Designing a nanobody against 8-oxo-dGTP diphosphatase, one variant at a time

The target is 8-oxo-dGTP diphosphatase from a bacterium, and the binder is a nanobody. Residues in both are numbered sequentially along the chains shown here.

Target sequence: MTHVVVGIIIKNTKPESYLLVSSIKDFGKYTGYYYPVGGHVDEGEGELGALKRETKEELNVNIIKAKKIVDTDSDIKNQKTSWYLCEIDSYNFNIDSRELKDVGFFTKEEMGKMNIWPATKKIFKKYIFNKN

Starting nanobody sequence: QVQLVESGGGLVQAGGSLRLSCAASRSISSIDVMGWYRQAPGKQRELVADITDDGDTNYADSVKGRFTIARDNAKNTAYLQMNSLKPEDTAVYYCNAVYFAGTPTKLWGQGTQVTVSS

Predicted starting complex, target first:
Amino acid sequence: MTHVVVGIIIKNTKPESYLLVSSIKDFGKYTGYYYPVGGHVDEGEGELGALKRETKEELNVNIIKAKKIVDTDSDIKNQKTSWYLCEIDSYNFNIDSRELKDVGFFTKEEMGKMNIWPATKKIFKKYIFNKN
Amino acid sequence: QVQLVESGGGLVQAGGSLRLSCAASRSISSIDVMGWYRQAPGKQRELVADITDDGDTNYADSVKGRFTIARDNAKNTAYLQMNSLKPEDTAVYYCNAVYFAGTPTKLWGQGTQVTVSS
Repeated sequence: MTHVVVGIIIKNTKPESYLLVSSIKDFGKYTGYYYPVGGHVDEGEGELGALKRETKEELNVNIIKAKKIVDTDSDIKNQKTSWYLCEIDSYNFNIDSRELKDVGFFTKEEMGKMNIWPATKKIFKKYIFNKN
Repeated sequence: QVQLVESGGGLVQAGGSLRLSCAASRSISSIDVMGWYRQAPGKQRELVADITDDGDTNYADSVKGRFTIARDNAKNTAYLQMNSLKPEDTAVYYCNAVYFAGTPTKLWGQGTQVTVSS
């Protein structure tokens, strides 16, 4: 059973913007597509602990606020994905260029014009952009 | 735990046809891209064809018009129909799955040999 955590990091700009990254790796049609930070929940680790660790490893920043949005299941791996809305302490990213091609904050309007992984688009549409 | 298993390879005369299958051990409805790569001895692995979950296809120029990729989510299987085979098509063919479930991920099958005799 695989457990993954994803952090949708919000920046309180006007309008609000969200942190997305893209991978240097070849994913065919989806090469260079954007997604939020995240990773596997290790044995004995909590969801928030994993999210903090992954964010520190990928971006070298600390999560200071987090709110769980939803759990989603995947048929493909017996996988659970836990999605969080987050804020971070710094916007001075130190990314690992062997893994990540880009990192940036994007507004809803900008995201509508970008190549974003379908699963990420679905979660933003349902839980972030349709929020009252 | 997800495994991709290729089948349908073998020896065929030039001009002949083969149909490769890639069976997933679990549902493929969550897989964003299913595809086929091939690797001839001493060469790098190259894309042959891929297909997205909404049906968009992409083909290498060398196989366009001869190969057709399809996916059947009900059977958890992707197919590569290979027609008008040439000796240059000889390679190990690998099934590939690309998906996002918290992170972008690639999975590979074990490969199936296709040999096209002249």

The structures and the changes in binding described here are all computer predictions; nothing was measured in the lab.

Would the p.Tyr99Arg variant, with its substitution in CDR3, hurt the binder's grip on the target?

Result: Yes, it is predicted to weaken binding, so the starting design remains the best design so far. In that design, the binder's Tyr99 lies against the target's Ile76 and Lys77. With Arg99 the model can't settle on a reliable arrangement, so there are no new contacts to read. A likely reason for the loss is charge: arginine is positive, and so is the target's Lys77, whereas tyrosine brought a neutral aromatic ring.

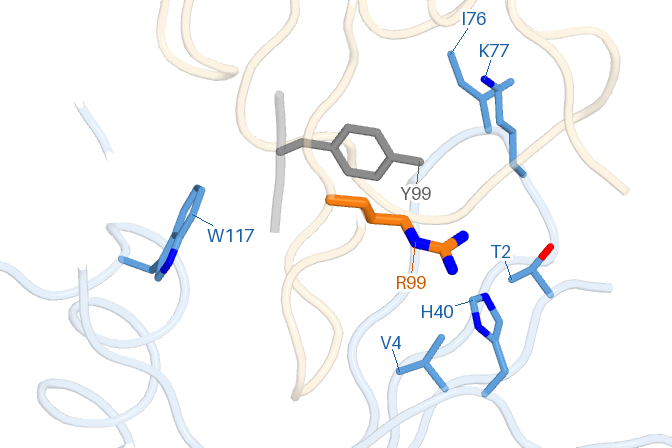
Close-up of p.Tyr99Arg, with the old side chain in gray, the new one in orange and the target's residues, including Ile76, Lys77 and Trp117, in blue. Only one of the repeated predictions is pictured each time, with dashes for its possible hydrogen bonds; only those that persist from model to model count as bonds in the text.

Quick q: does p.Gly102Asp, also in CDR3, make the binder bind the target better?

Result: No, it is predicted to bind worse, and the starting design still leads. The binder's Gly102 has only light contact with the target, grazing Val4, Val6, Pro36, Gln79 and Thr81. Once aspartate is there, the model no longer gives a dependable arrangement. Glycine has no side chain, and several of these neighbors are nonpolar, so a plausible reading is that a charged side chain is poorly suited to this spot.

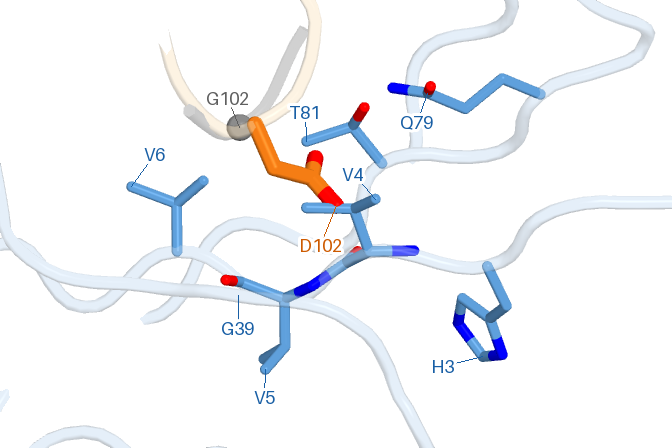
Close-up of p.Gly102Asp, laid onto the earlier design's pose, with target residues including Val4, Val6, Gln79 and Thr81.

Is this binder improved by p.Lys106Gln, near the end of CDR3?

Result: It appears so, and by a large predicted margin. This variant becomes the best design so far, and Gln106 is carried forward. The surprise is how little changes at the position itself. The binder's Lys106 uses its side chain to hydrogen-bond to the backbone of the target's Asp26 and rests against Phe27, and Gln106 does both of these things too. Elsewhere, the binder's Tyr37 gains a hydrogen bond to Asp26, while Ala101 loses its backbone hydrogen bond to the target's Gln79. The substitution swaps a positive side chain for a neutral polar one, but the contacts don't explain why the predicted gain is so large.

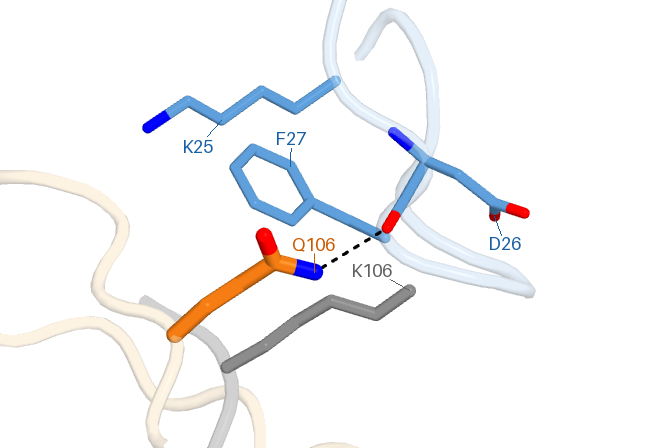
Close-up of p.Lys106Gln, with the target's Lys25, Asp26 and Phe27.

I need a binder at least as good as the best design so far. Does the p.Val33Ala variant, changed in CDR1, clear that bar?

Result: Yes, and it is predicted to surpass it. Ala33 joins Gln106 in the best design so far. Both the old valine and the new alanine sit against the target's Tyr30, so the contact survives the loss of bulk. Around it there is some trading. The binder's Val2 now pairs with the target's Ile76 through a backbone hydrogen bond, and Asp32 reaches Pro118, but the salt bridge between the binder's Asp54 and the target's Lys29 is lost. One possible explanation is that the smaller side chain simply fits more easily beside Tyr30.

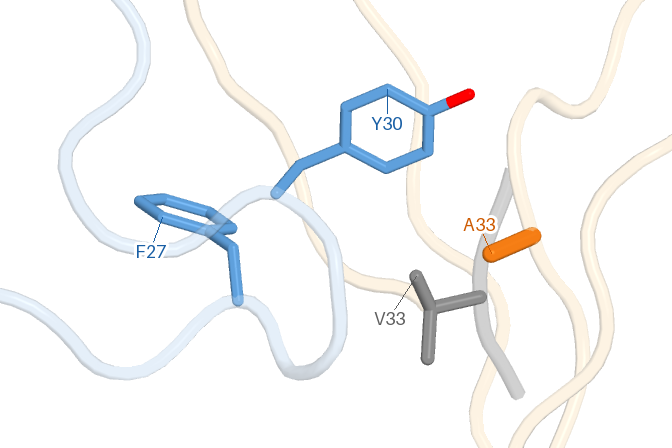
Close-up of p.Val33Ala, with the target's Phe27 and Tyr30.

Would the p.Ala101Asp variant, in the middle of CDR3, hurt the binder's grip on the target?

Result: Yes, the prediction is weaker binding, and the best design so far is unchanged. The binder's Ala101 works through its backbone, which hydrogen-bonds to the target's Gln79 and Thr81. Asp101 keeps only the Thr81 bond. Its new side chain does make a hydrogen bond to the target's Ser74, but it also lies against Asp75, and the whole binder shifts in its modelled position. Val2 loses its contacts with Ile76 along the way. Two negative side chains side by side tend to repel, which may be part of the cost.

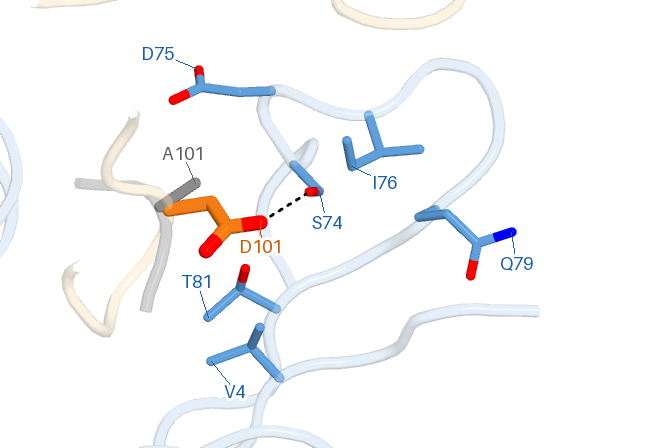
Close-up of p.Ala101Asp, with target residues including Ser74, Asp75, Gln79 and Thr81.

Quick q: does p.Pro104Ala, in CDR3, make the binder bind the target better?

Result: No, it is predicted to bind far worse, and Pro104 stays. In the best design so far, this proline nestles among three aromatic residues of the target: Phe27, Tyr35 and Trp117. Alanine still meets Phe27 and Trp117 but no longer reaches Tyr35, and the neighboring Val98 of the binder loses its own contact with Trp117. The likely reason is size, since alanine offers less nonpolar surface to the aromatic cluster.

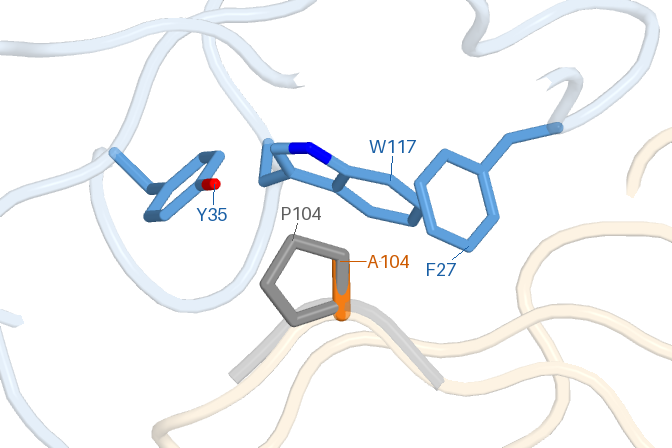
Close-up of p.Pro104Ala, with the target's Phe27, Tyr35 and Trp117.

Is this binder improved by p.Pro104Lys, at the same CDR3 position?

Result: It appears not; binding is predicted to worsen greatly, and the best design so far keeps its proline. Lysine is larger than alanine, so bulk alone doesn't rescue the position. The model gives no trustworthy placement for Lys104, which leaves its contacts unknown. A fair inference is that a long, positively charged chain is a poor stand-in for a compact nonpolar one facing Phe27, Tyr35 and Trp117.

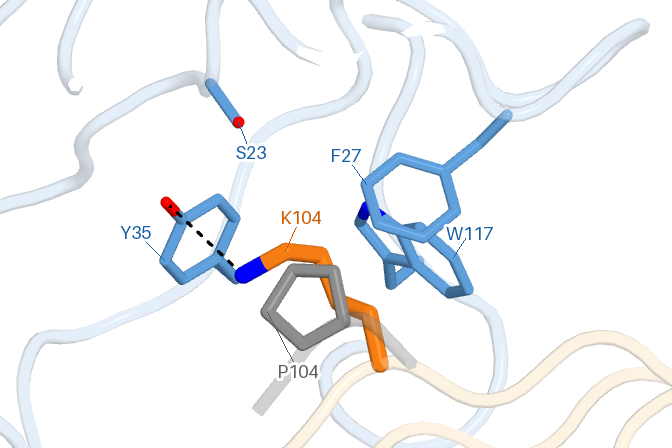
Close-up of p.Pro104Lys, with target residues including Phe27, Tyr35 and Trp117.

I need a binder at least as good as the best design so far. Does the p.Asp50Glu variant, changed in CDR2, clear that bar?

Result: No, it is expected to fall short, so Asp50 is retained. Asp50's side chain hydrogen-bonds to the backbone of the target's Lys29 and also lies against that residue. Glu50 keeps both interactions and adds contact with Gly28. The losses are elsewhere: the binder's Tyr37 comes away from Asp26, and Val98 from Trp117. Glutamate has the same charge as aspartate but is slightly longer, and that extra length may be what disturbs the neighbors.

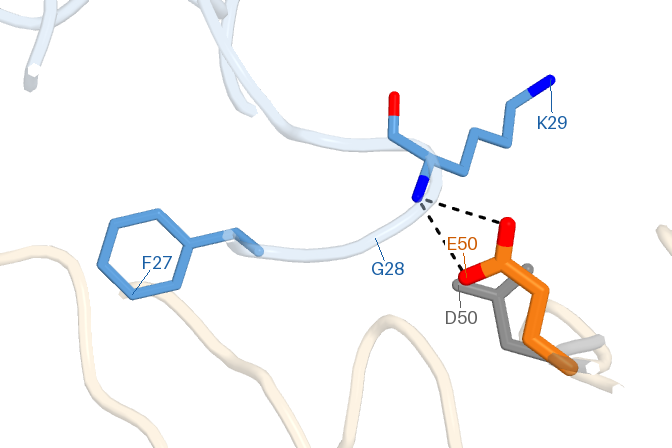
Close-up of p.Asp50Glu, with the target's Phe27, Gly28 and Lys29.

Would a variant with two substitutions, p.Asn58Tyr in CDR2 and p.Tyr99Gly in CDR3, hurt the binder's grip on the target?

Result: Yes, it is predicted to weaken binding severely, and neither substitution is kept. The binder's Asn58 has only a slight touch on the target's Lys29, and Tyr58 makes no lasting contact at all. At position 99, tyrosine lies against Ile76, while glycine merely skims Ile76 and Trp117. Losing a whole aromatic side chain there is a plausible source of the damage. Still, the two substitutions were made together, so the drop can't be assigned to either one.

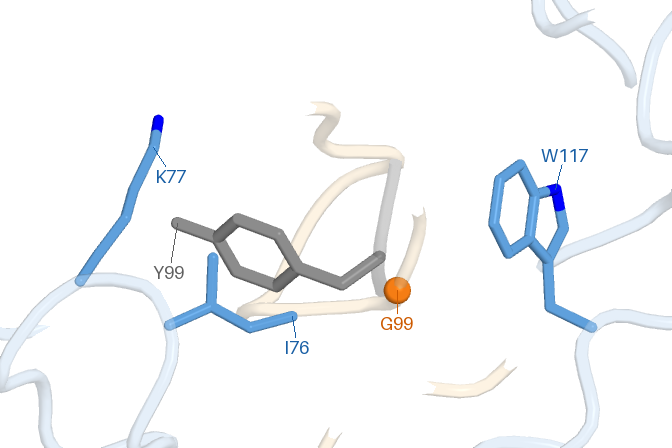
Close-up of p.Tyr99Gly, with the target's Ile76, Lys77 and Trp117.

Quick q: does p.Phe100Leu, in CDR3, make the binder bind the target better?

Result: No, it is predicted to bind worse, and Phe100 stays in the best design so far. The phenylalanine sits against the target's Tyr35, Trp83 and Trp117. Leucine holds on to Tyr35 and Trp117 and picks up Ala119, but it lets go of Trp83. The binder's Val2 and Ala101 also each lose a backbone hydrogen bond to the target. Leucine is nonpolar too, so greasiness isn't the issue; the missing aromatic ring, in a spot lined with aromatic residues, probably is.

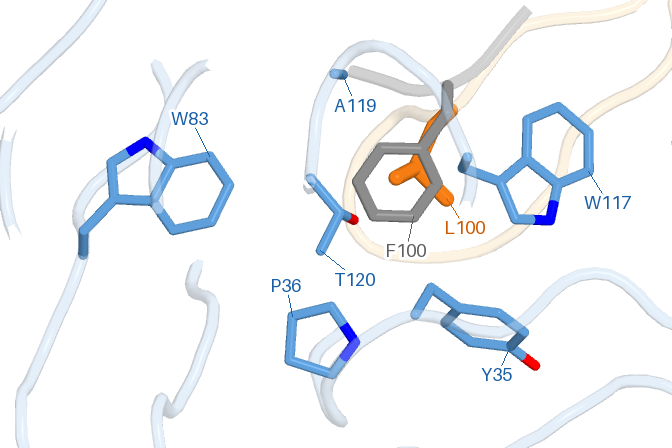
Close-up of p.Phe100Leu, with target residues including Tyr35, Trp83, Trp117 and Ala119.

Is this binder improved by p.Tyr99Phe, in CDR3?

Result: It appears so, with better predicted binding. Phe99 is carried forward alongside Ala33 and Gln106. The old tyrosine lies against the target's Ile76, and the phenylalanine touches both Ile76 and Lys77. The binder's Phe100 also gains contact with Ala119, although Ala101 gives up its backbone hydrogen bond to Thr81. The two side chains differ only by a hydroxyl group, so a reasonable inference is that a purely nonpolar ring is more at home against Ile76.

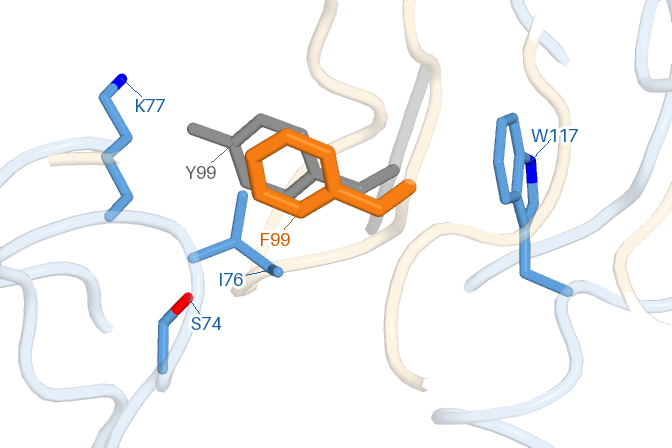
Close-up of p.Tyr99Phe, with target residues including Ser74, Ile76 and Lys77.

I need a binder at least as good as the best design so far. Does the p.Gln106Tyr variant, in CDR3, clear that bar?

Result: No, it is predicted to fall far short, and Gln106 remains. The glutamine's side chain hydrogen-bonds to the backbone of the target's Asp26 while resting on Phe27. With Tyr106, the model has no reliable arrangement to offer, so the fate of those contacts can't be read. Tyrosine is much bulkier than glutamine, and it may not fit where the slimmer side chain does.

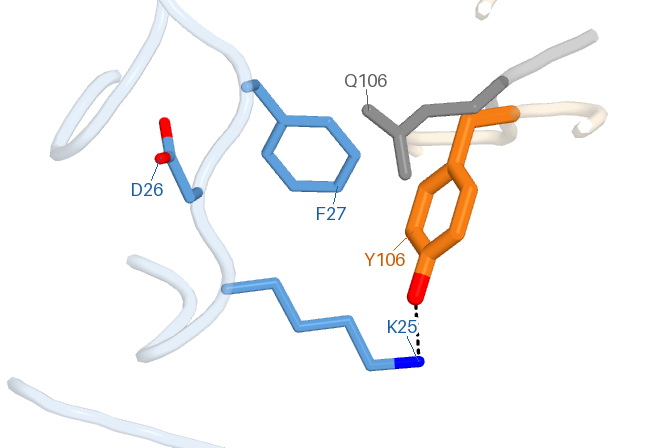
Close-up of p.Gln106Tyr, with the target's Lys25, Asp26 and Phe27.

Would the p.Phe100Arg variant, in CDR3, hurt the binder's grip on the target?

Result: Yes, the predicted loss is large, and the best design so far keeps Phe100. By this stage the phenylalanine touches Tyr35, Trp83, Trp117 and Ala119 of the target. Arginine leaves the model without a dependable placement. The probable problem is polarity: a charged side chain takes the place of an aromatic ring in largely nonpolar surroundings.

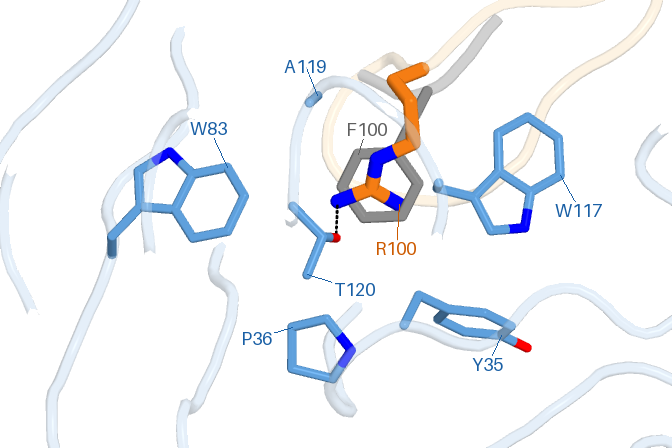
Close-up of p.Phe100Arg, with target residues including Tyr35, Trp83, Trp117 and Ala119.

Quick q: does pairing p.Asp53Asn in CDR2 with p.Thr105Asp in CDR3 make the binder bind the target better?

Result: Yes, predicted binding goes up, and both substitutions enter the best design so far. Position 53 has no lasting contact with the target before or after. Thr105 only brushes Phe27 and Lys77, whereas Asp105 forms a salt bridge with Lys77. There are costs: the binder's Asp56 loses its salt bridge with Lys29, and Gln106 loses its hydrogen bond to Asp26. The new pairing of opposite charges could account for the gain, but with two substitutions made at once, the share of each is unknown.

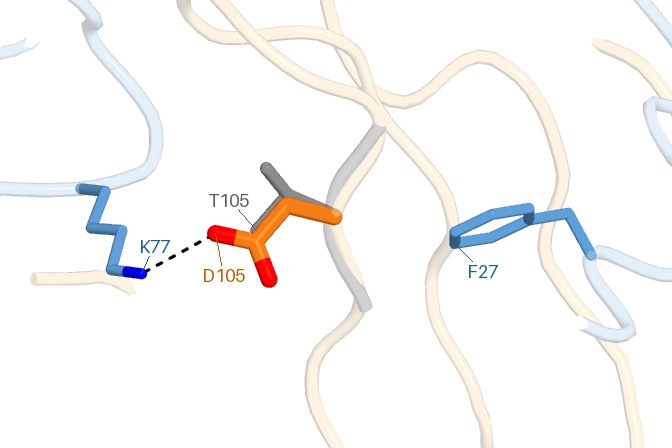
Close-up of p.Thr105Asp, with the target's Phe27 and Lys77.

Is this binder improved by p.Ala33Pro, in CDR1?

Result: It appears not; binding is predicted to become far worse, and Ala33 stays. Pro33 still lies against the target's Tyr30, and the neighboring Asp32 even gains a hydrogen bond to that tyrosine. Against this, Val2 loses its backbone hydrogen bond to Ile76, and Thr52 loses contact with Tyr30. Proline makes the backbone more rigid, which may prevent CDR1 from taking the shape it needs.

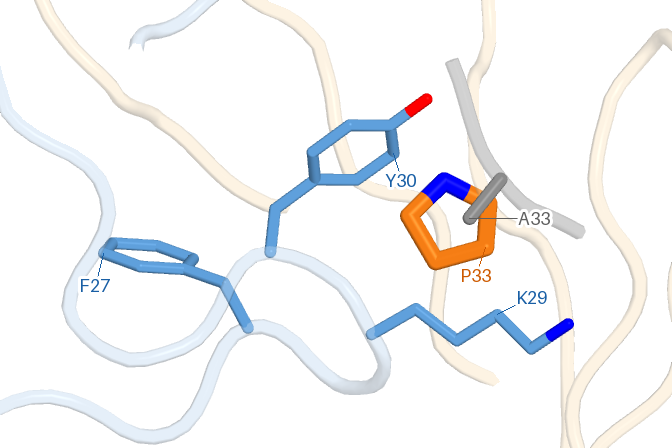
Close-up of p.Ala33Pro, with the target's Phe27, Lys29 and Tyr30.

The best design overall is therefore the variant that brought in Asn53 and Asp105. It also carries Ala33, Phe99 and Gln106, and it is predicted to bind far better than the starting nanobody.

Final nanobody sequence: QVQLVESGGGLVQAGGSLRLSCAASRSISSIDAMGWYRQAPGKQRELVADITNDGDTNYADSVKGRFTIARDNAKNTAYLQMNSLKPEDTAVYYCNAVFFAGTPDQLWGQGTQVTVSS

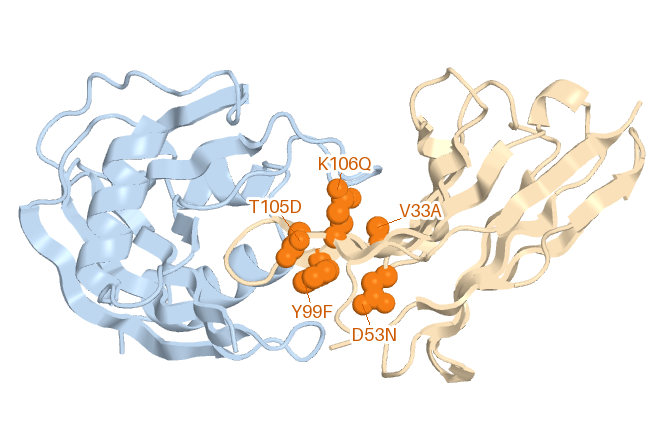
The whole final complex, with the target in pale blue, the binder in pale orange and the side chains that differ from the start shown as orange spheres.

So what does this target want from a binder? The predictions favor a CDR3 that presents nonpolar side chains to the target's aromatic patch. Position 100 should be phenylalanine, facing Tyr35, Trp83, Trp117 and Ala119; leucine is predicted to be worse and arginine much worse. Position 104 should stay proline, against Phe27, Tyr35 and Trp117, since alanine and lysine both come with large predicted losses. Position 99 calls for an aromatic ring over Ile76 and Lys77, with phenylalanine favored over tyrosine. Arginine does worse there, and glycine did badly too, though only in company with a second substitution.

Around that core, the needs are more specific. Position 106 favors glutamine over both lysine and tyrosine, for reasons the contacts only partly show. Position 105 may reward a negative charge that can meet Lys77, with the caveat that aspartate arrived there together with Asn53. In CDR1, position 33 favors a small alanine beside Tyr30, over valine and especially over proline. In CDR2, position 50 favors aspartate, whose side chain holds the backbone of Lys29, over the longer glutamate.

As for what to avoid, the predictions disfavor each positive charge newly placed in CDR3, at positions 99, 100 and 104. They also disfavor aspartate at positions 101 and 102, where the small alanine and glycine do better. A negative charge only seems to pay where a positive partner such as Lys77 is within reach.